Reading mutations in a minibinder against a SnoaL-like protein

The target is a SnoaL-like domain-containing protein from Pseudonocardiaceae: MVTTHPANGHHPNVQVLRALYADLSSIGRYTTDDVVLHRADRTVENPQPIVGRDEVIAHETAFVEVTNGTLVMDVEHIASNDNFGAVFGVIRLKQPRPTVMPFCGLWRFENGKIAEHWENAYDPPALLQVLTEPASPS

The starting binder is an 88-residue minibinder: MKKRKIKVDKELLEKIKEFAKKHGSKLANFIDYFRKIADELSDEQKLQYGFLAQFFPSGNPNVVKKVVELDEKTVEFVFDEEELKKYR

Predicted structure:
């Protein structure tokens, strides 16, 4: 029998994050009204966050849609306390073309609701390039 | 109530600082390093790592307003401008 270090966190915020990463379009169920999302492609010169529940829903839904239902957020590690949660894993998708990319995310909570999120991809320009490619049916 | 604080082990903080000095502070480097050491980290330390990786790679100051030493083994990161005015 192989014993592995348990990837667990019994904190309620961990359960929120697991549900969210299983269905990114559901993010609005778990946020404050004034949620702030920091994009993976943000820079010091262009730091503009996405603000508001509706805008954050649109952002996550666009990611799901551009990957045509092939997106899997493969969570490898997750931990949270009352104020912050951290997630490490791998973005997997098959469309527009097969891509595997490590990611991590930091989440800030207010009373069990997501108040702020920082997206981080291993290679943001490479991810953006894939997500903006014309469909590759040939 | 605005409780935007996280306690961070000084030992972990020092490892991450030393890694960043040697290898650079790009996010990809922190993700690579995490994947090498994750099995040695407690859940609390994984959370601390995720927090610190966010703080160092981008040079993004608007998340962390102040670092306060709590004791010989622990520092605390404090957010929110109202809270930080008390600890400058």
């Amino acid at each position: 029998m192989v014993t592995t270090h348990p990837a667990n966190g019994h904190h309620p915020n961990v359960q929120v994050l697991r549900a969210l990463y299983a269905d990114l379009s559901s993010i609005g169920r778990y946020t404050t009204d004034d949620v702030v999302l920091h994009r993976a492609d943000r820079t010091v010169e262009n730091p503009q966050p996405i603000v508001g529940r509706d805008e954050v829903i649109a952002h996550e839904t666009a990611f799901v849609e551009v990957t045509n239902g092939t997106l899997v957020m493969d969570v490898e590690h997750i931990a949270s306390n009352d104020n912050f949660g951290a997630v490490f894993g791998v973005i997997r998708l098959k469309q527009p073309r097969p891509t595997v990319m490590p990611f991590c995310g930091l989440w800030r909570f207010e009373n069990g609701k997501i108040a702020e999120h920082w997206e981080n991809a291993y290679d943001p320009p490479a991810l953006l390039q894939v997500l903006t490619e014309p469909a590759s049916p040939s | 109530m605005k409780k935007r604080k996280i306690k961070v082990d000084k030992e972990l903080l020092e490892k991450i600082k030393e890694f960043a000095k040697k290898h650079g502070s790009k996010l990809a480097n922190f993700i690579d390093y995490f994947r090498k050491i994750a099995d040695e980290l407690s859940d609390e330390q994984k959370l601390q790592y995720g927090f610190l990786a966010q703080f160092f790679p981008s040079g993004n100051p608007n998340v962390v307003k102040k670092v306060v030493e709590l004791d010989e083994k622990t520092v605390e990161f404090v957010f929110d401008e109202e809270e930080l005015k008390k600890y400058r």

The site lies mostly on the target's strands, where F84, A86, F88, L106 and W118 offer a hydrophobic surface alongside the more polar R42, E76, H77, R108, N120 and Y122. The starting binder meets it mainly through helices 2 and 3. All structures and binding outcomes here are computed predictions, and none is measured in an experiment. Each trial mutates the working design, the best so far, and is compared with it.

Trial 1. What verdict would you give Q54T, F55Q and L84F for binding the target?

Result: Favourable; predicted binding goes up, and all three mutations enter the working design. In binder helix 3, the shorter T54 gives up glutamine's hydrogen bond to target R42 but still bonds to N120 and rests against L106 and W118. Binder F84, in helix 4, reaches target V36, which leucine does not, while position 55 has no lasting contact either way. A binder loop also engages, with G59 forming a backbone hydrogen bond to target V44 and P61 meeting target R42. The wider interface may explain the gain, though no single mutation can be credited.

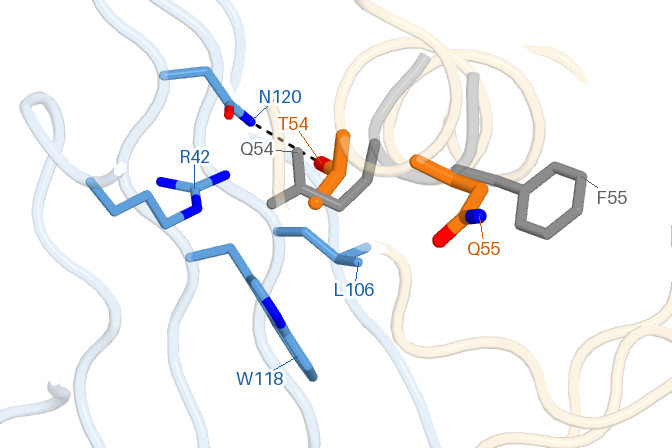
Q54T and F55Q are shown with target R42, L106, W118 and N120, with old side chains gray, new ones orange and target residues blue. The close-ups each come from a single predicted structure, whose polar contacts are dashed; the discussion ignores those that don't recur across predictions.

Trial 2. Suppose T54F, F84L and Y87L are introduced. What happens to binding?

Result: It is predicted to weaken greatly. Binder F54 shifts its packing from target L106 and W118 to C104 and G105, suggesting that the ring does not fit where threonine sits. In binder helix 4, the leucines lose the contacts of F84 with target V36 and of Y87 with target P47, Q48 and P49.

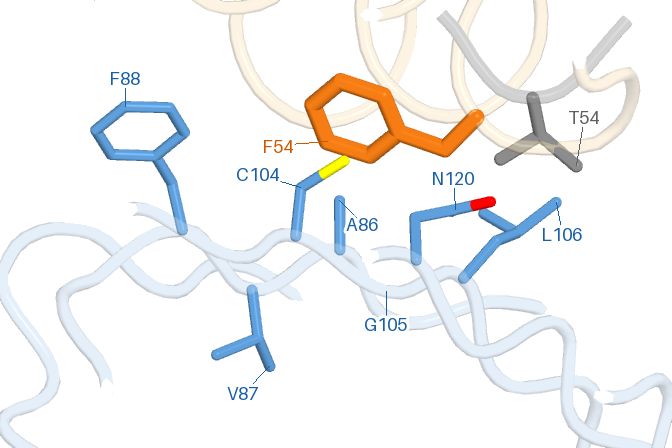
T54F is shown with target F88, C104, G105, L106 and N120.

Trial 3. Do L47I and G50A sacrifice binding strength?

Result: No, predicted strength improves, and both helix 3 mutations join the working design. Binder G50 only grazes the target, whereas A50 sets a methyl group against target A86, F88 and L106. Binder I47 keeps target S80, N81 and F84, trading G85 and A86 for A79. Elsewhere, binder E44 gains a hydrogen bond to target N81, and binder F84 reaches target E116. Alanine plausibly fills a small hydrophobic gap and steadies the helix, but its share cannot be separated from isoleucine's.

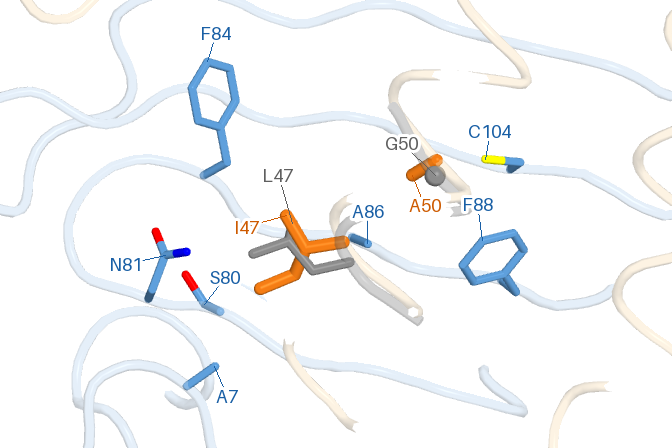
L47I and G50A are shown with target S80, N81, F84, A86 and F88.

Trial 4. Pick the word for binding with K3V and Y87L: stronger or weaker?

Result: Weaker, by prediction. Near the binder's N-terminus, V3 meets target N83 in place of lysine's faint contact with R108. Binder L87 loses tyrosine's packing against target Q48 and P49, and the salt bridge from binder R88 to target D34 disappears. Aromatic rings stack well on proline, so losing the tyrosine may be the larger cost.

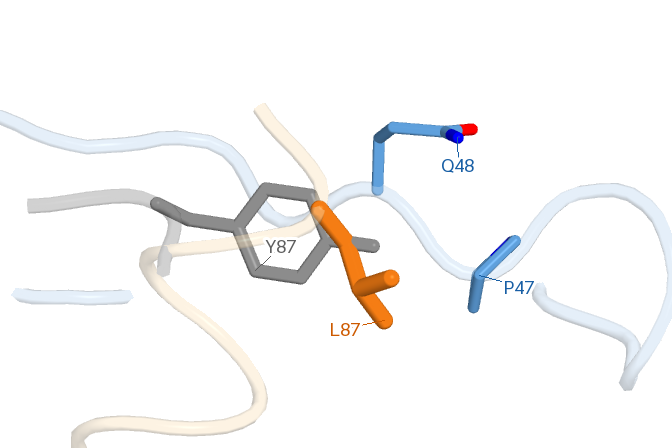
Y87L is shown with target P47 and Q48, the old binder overlaid on the new pose.

Trial 5. Are K5V and N60Y harmful or helpful to the complex?

Result: Harmful to predicted binding. Position 5, in binder strand 1, only brushes target F84 with either side chain. In the binder loop, Y60 leans on target R42, which asparagine hardly reaches. However, binder A50 loses target L106 and binder F84 loses target E116, which may outweigh the new contact.

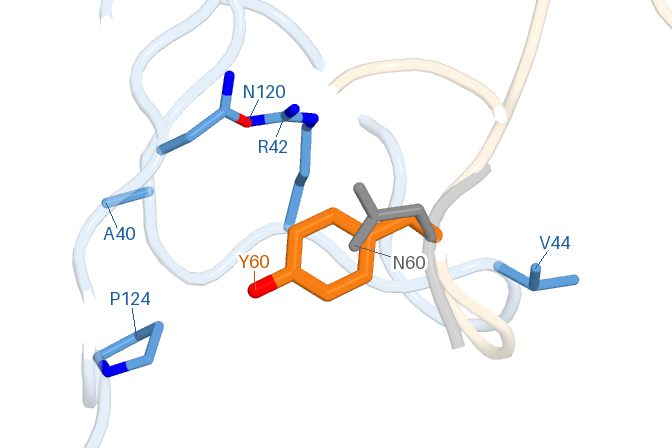
N60Y is shown with target R42, V44 and N120.

Trial 6. What verdict would you give I6F and I31V?

Result: Unfavourable; predicted binding falls sharply. In binder strand 1, F6 still meets target F84, but the bigger ring may crowd its neighbours, since binder F79 loses target F84 and W118 and binder R4 stops packing against target R108. In binder helix 2, the smaller V31 keeps target Y122 and exchanges F103 for P102.

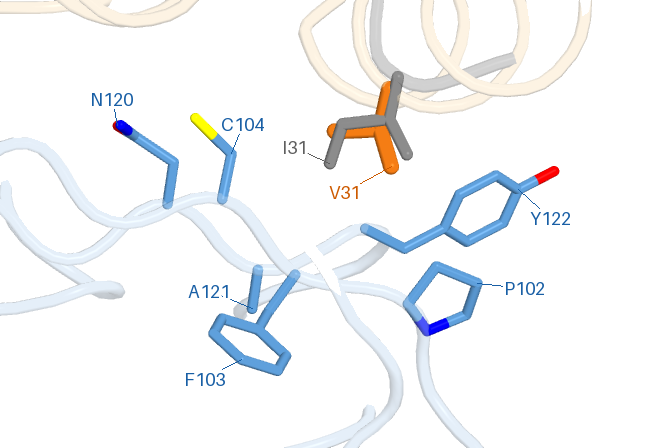
I31V is shown with target P102, F103 and Y122.

Trial 7. Suppose the binder takes K3L, R4A and I6M. What happens to binding?

Result: It is expected to weaken greatly. Binder R4, in the N-terminal loop, forms a salt bridge with target E116 and lies against target R108 despite their like charges. Alanine does neither, so removing the repulsion may cost more than it saves. Binder L3 makes no lasting contact and M6 keeps target F84, while binder F79 and F84 both lose packing.

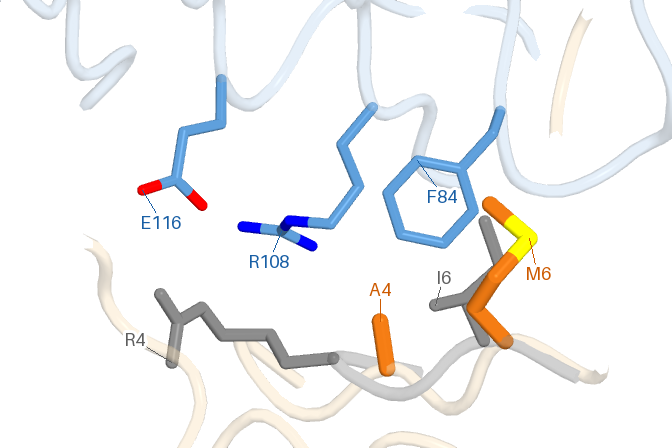
R4A and I6M are shown with target F84, R108 and E116.

Trial 8. Do R4Q and P61E sacrifice binding strength?

Result: Yes, a great deal of predicted strength is lost. Binder Q4 is polar but uncharged and holds neither target R108 nor E116. Binder E61 gives up proline's contacts with target R42, T43 and P47, and the backbone bond from binder G59 to target V44 goes too. Proline's rigidity may help shape this binder loop.

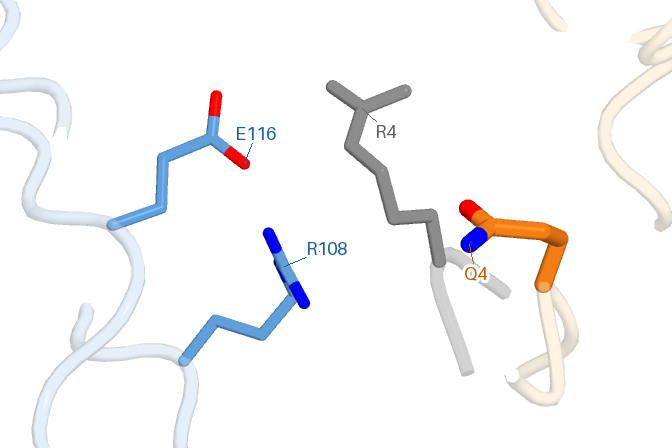
R4Q is shown with target R108 and E116.

Trial 9. Is binding stronger or weaker with L27R and F51K?

Result: Much weaker, by prediction, and the binder shifts position. In binder helix 2, R27 loses leucine's contacts with target N120 and A121. In helix 3, K51 still reaches target L106 and adds F84, but placing a charge against these hydrophobic residues is probably costly. Binder R4 also loses its salt bridge.

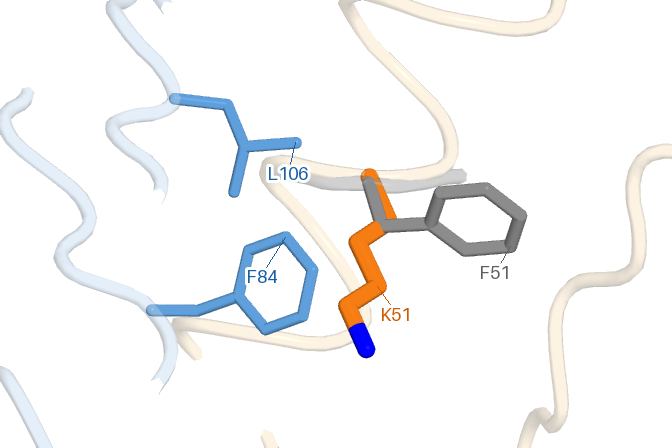
F51K is shown with target F84 and L106.

Trial 10. Are A28L and K46R harmful or helpful to the complex?

Result: Very harmful to modelled binding. In binder helix 2, A28 fits against target Y122, whereas L28 finds no stable partner, perhaps for lack of room. In helix 3, R46 only skims target H77, on which lysine rests. The binder moves on the target, bringing its N29 to target Y122 and pulling its R4 off target R108 and E116.

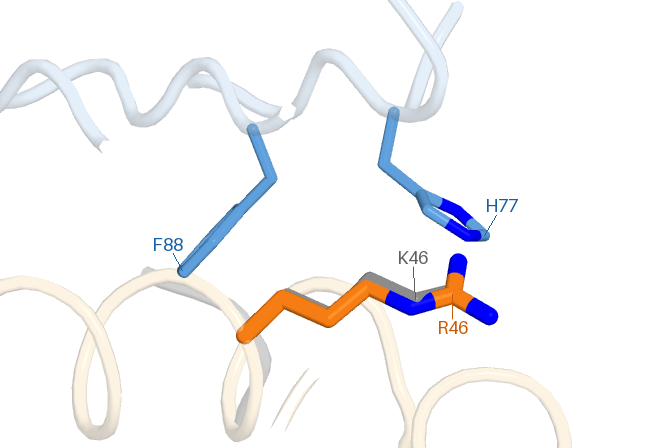
K46R is shown with target H77 and F88.

Trial 11. What verdict would you give T54D, G59H and N60Y?

Result: Unfavourable; predicted binding drops steeply. Binder D54 gains a salt bridge to target R42 and keeps W118 and N120, but loses L106. The binder loop largely lets go: H59 lacks glycine's backbone bond to target V44, Y60 has no lasting contact, and P61 leaves target R42, T43 and P47. Glycine may allow a backbone shape that histidine resists.

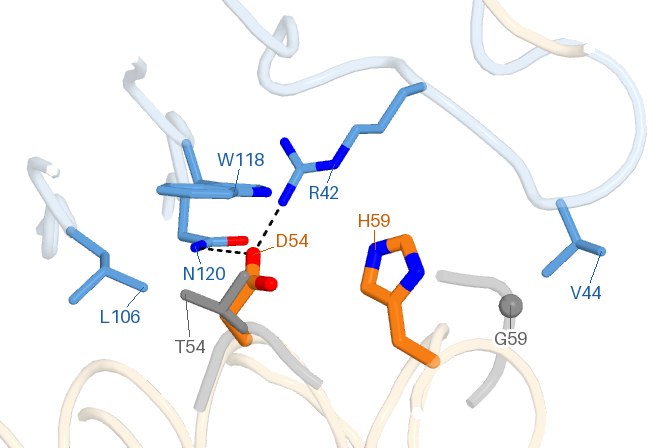
T54D and G59H are shown with target R42, V44, L106, W118 and N120.

Trial 12. Suppose Y49F and T54S are introduced. What happens to binding?

Result: It is predicted to weaken greatly. Both helix 3 residues keep their partners. Binder F49 stays on target F88 and adds C104, while binder S54 retains target L106, W118 and N120 and adds a backbone hydrogen bond to R42. These local contacts do not explain the drop. Farther away, binder F79, F84 and R88 lose their interactions with target F84, E116 and D34, respectively.

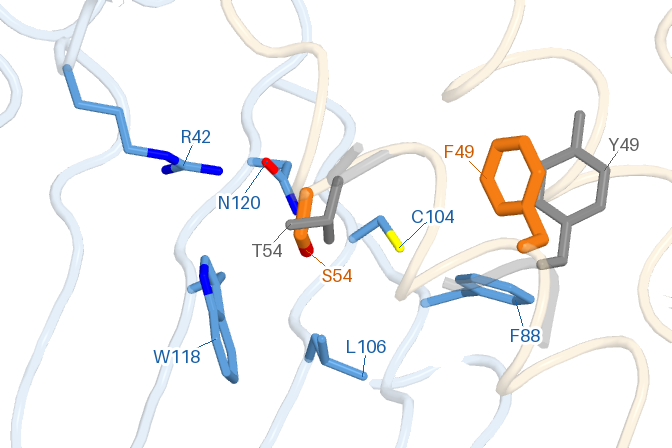
T54S and Y49F are shown with target F88, C104, L106, W118 and N120.

Trial 13. Do D32L and A53T sacrifice binding strength?

Result: Yes, computed strength falls a long way. In binder helix 2, L32 still touches target Y122 but cannot accept its hydrogen bond as aspartate does. Neighbouring binder I31 slides from target F103 and Y122 to N120 and A121, suggesting that the bond helps align the helix. In binder helix 3, T53 loses alanine's marginal contact with target N120.

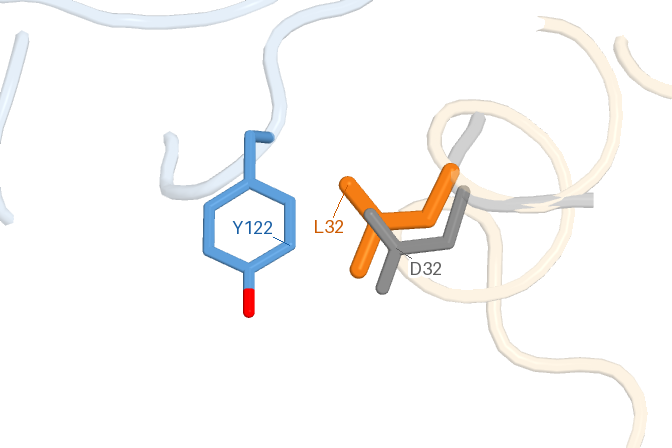
D32L is shown with target Y122.

Trial 14. Pick the word for binding with P61Q and F79I: stronger or weaker?

Result: Much weaker, by prediction. Binder Q61 loses target R42, T43 and P47, and binder G59 again loses its backbone bond when the proline goes. In binder strand 3, I79 fails to hold target F84 and W118, probably because it lacks the reach and flat face of phenylalanine.

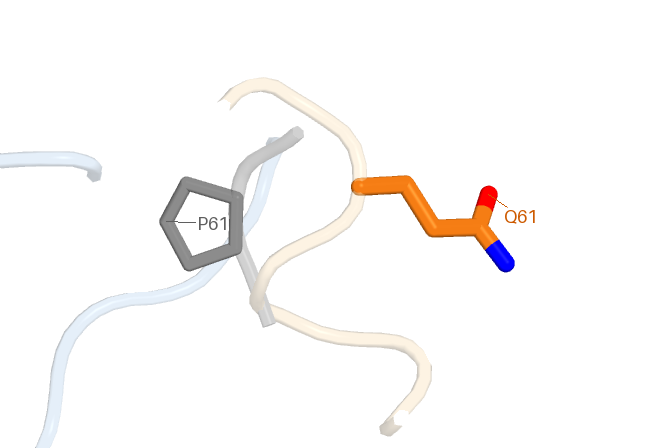
P61Q is shown with the old binder overlaid on the new pose.

Trial 15. Are D32P, K46R and P61V harmful or helpful to the complex?

Result: Very harmful to predicted binding, and the binder sits differently. Binder P32 touches target Y122 without the hydrogen bond and may distort helix 2. Binder R46 again only skims target H77. Binder V61 loses the proline's contacts, along with the nearby backbone bond to target V44, so being small and hydrophobic seems insufficient at this position.

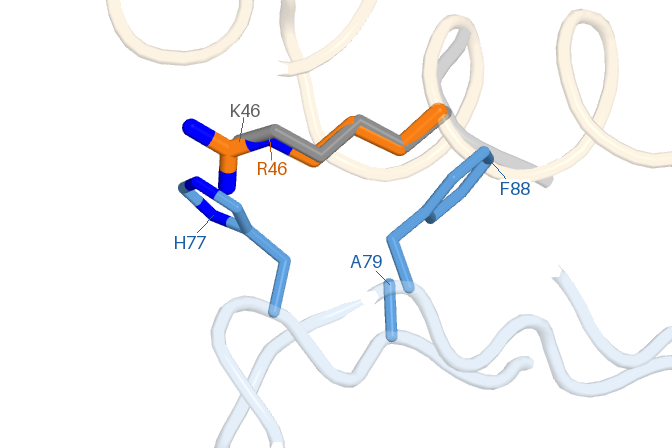
K46R is shown with target H77, A79 and F88.

Trial 16. What verdict would you give I6F, D32I and I47L?

Result: Unfavourable; modelled binding goes far down. Binder F6 keeps target F84, while binder I32 touches target Y122 without a hydrogen bond. Restoring binder L47 trades target F84 for G85 and A86. Two gains from trial 3 also vanish, binder E44's bond to target N81 and binder A50's contact with target L106, hinting that isoleucine helps seat helix 3.

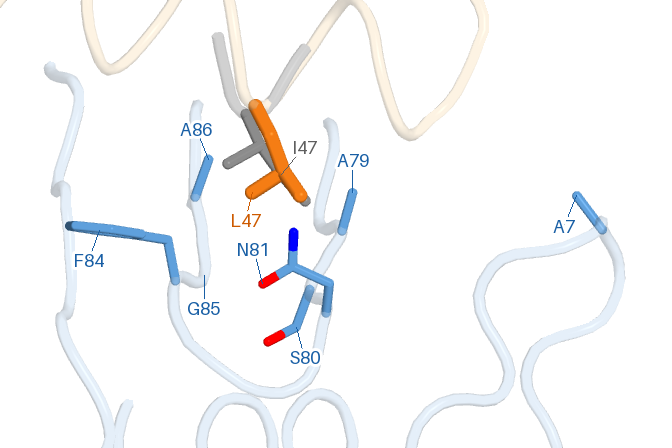
I47L is shown with target A79, S80, N81, F84, G85 and A86.

Trial 17. Suppose the binder takes R35Y and D43Q. What happens to binding?

Result: Little change is predicted, and the working design stays as it is. In binder helix 2, Y35 replaces the salt bridge to target E76 with a hydrogen bond, lies against E76 and H77, and bonds to the backbone of G89. In helix 3, Q43 keeps target A79 and swaps A7 for N8. Binder A38 leaves target H77, and binder K46 switches from packing against it to hydrogen bonding. Gains and losses appear to balance.

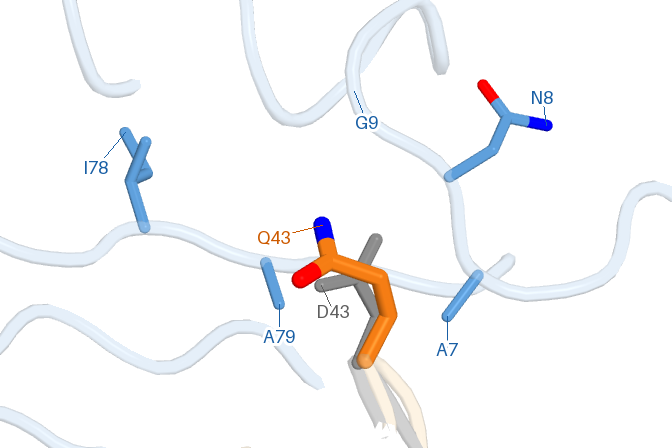
D43Q is shown with target A7, N8 and A79.

Trial 18. Do L27V, P61F and F84L sacrifice binding strength?

Result: Yes, the predicted loss is large. Binder V27 loses target N120 and A121, binder F61 loses target R42, T43 and P47, and binder L84 loses target V36 and E116. The binder also shifts, breaking its R4 salt bridge. Giving up three separate footholds probably leaves too little to keep it in place.

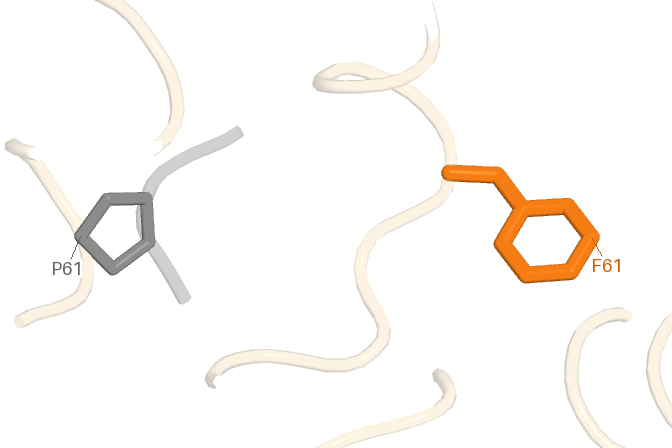
P61F is shown with the old binder overlaid on the new pose.

Trial 19. Are K3Y, I31W and F84Y harmful or helpful to the complex?

Result: Harmful to predicted binding. Binder Y3 reaches target N83. Binder W31 keeps target F103 and Y122 and adds F88, G89, P102 and a hydrogen bond to the F103 backbone. Binder Y84 keeps target V36 and trades E116 for H38 and P49. Yet binder A38, A50 and Y87 lose target H77, L106 and Q48, respectively, so the added bulk may disturb the fit elsewhere.

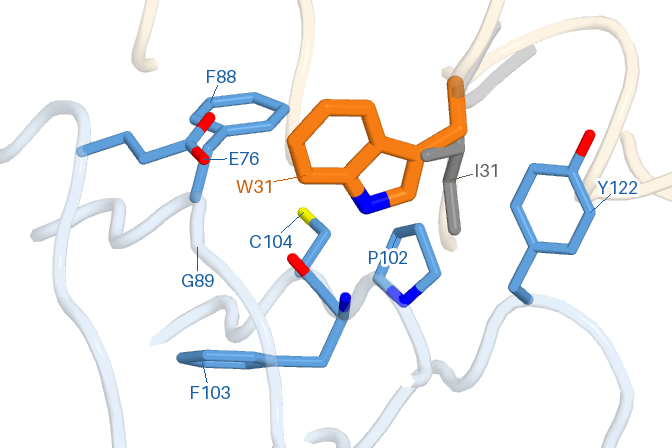
I31W is shown with target F88, G89, P102, F103 and Y122.

The best design overall comes from trial 3 and carries L47I, G50A, Q54T, F55Q and L84F. It is predicted to bind far better than the start, with a confidently modelled interface.

Its sequence is: MKKRKIKVDKELLEKIKEFAKKHGSKLANFIDYFRKIADELSDEQKIQYAFLATQFPSGNPNVVKKVVELDEKTVEFVFDEEEFKKYR

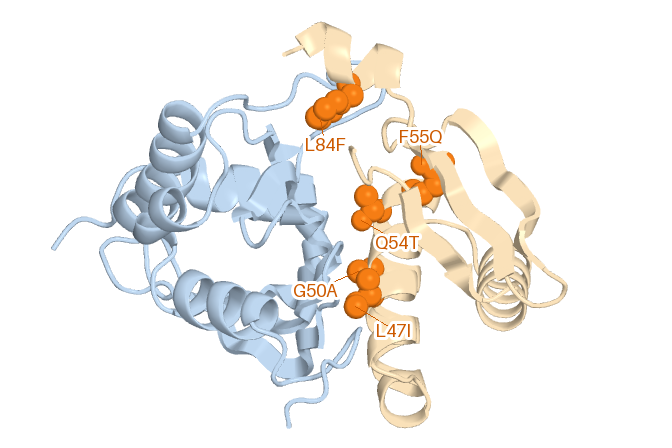
The final complex shows the target in pale blue and the binder in pale orange, with side chains that differ from the start as orange spheres.

Because every trial combines mutations, the preferences at single positions are inferences. At the centre, the predictions favour close hydrophobic packing from binder helix 3: branched I47, small A50, and aromatic Y49 and F51, set against target F84, A86, F88 and L106. Binder T54 suits the mixed surface alongside, packing against target L106 and W118 while hydrogen bonding to N120. Around target Y122, they favour binder L27, small A28, medium-sized I31 and a hydrogen bond acceptor at D32.

Toward the edges, the predictions favour binder R4 for target E116, I6 and F79 for target F84, K46 for target H77, and G59 and P61 for the target loop around R42 and V44. They also favour the rings of binder F84 and Y87 against target V36 and P49. Binder positions 35 and 43 tolerate the one pair of replacements tried. The predictions argue against putting charge on the hydrophobic centre, replacing the loop's glycine or proline, removing contacting aromatic rings, and enlarging side chains that already fit.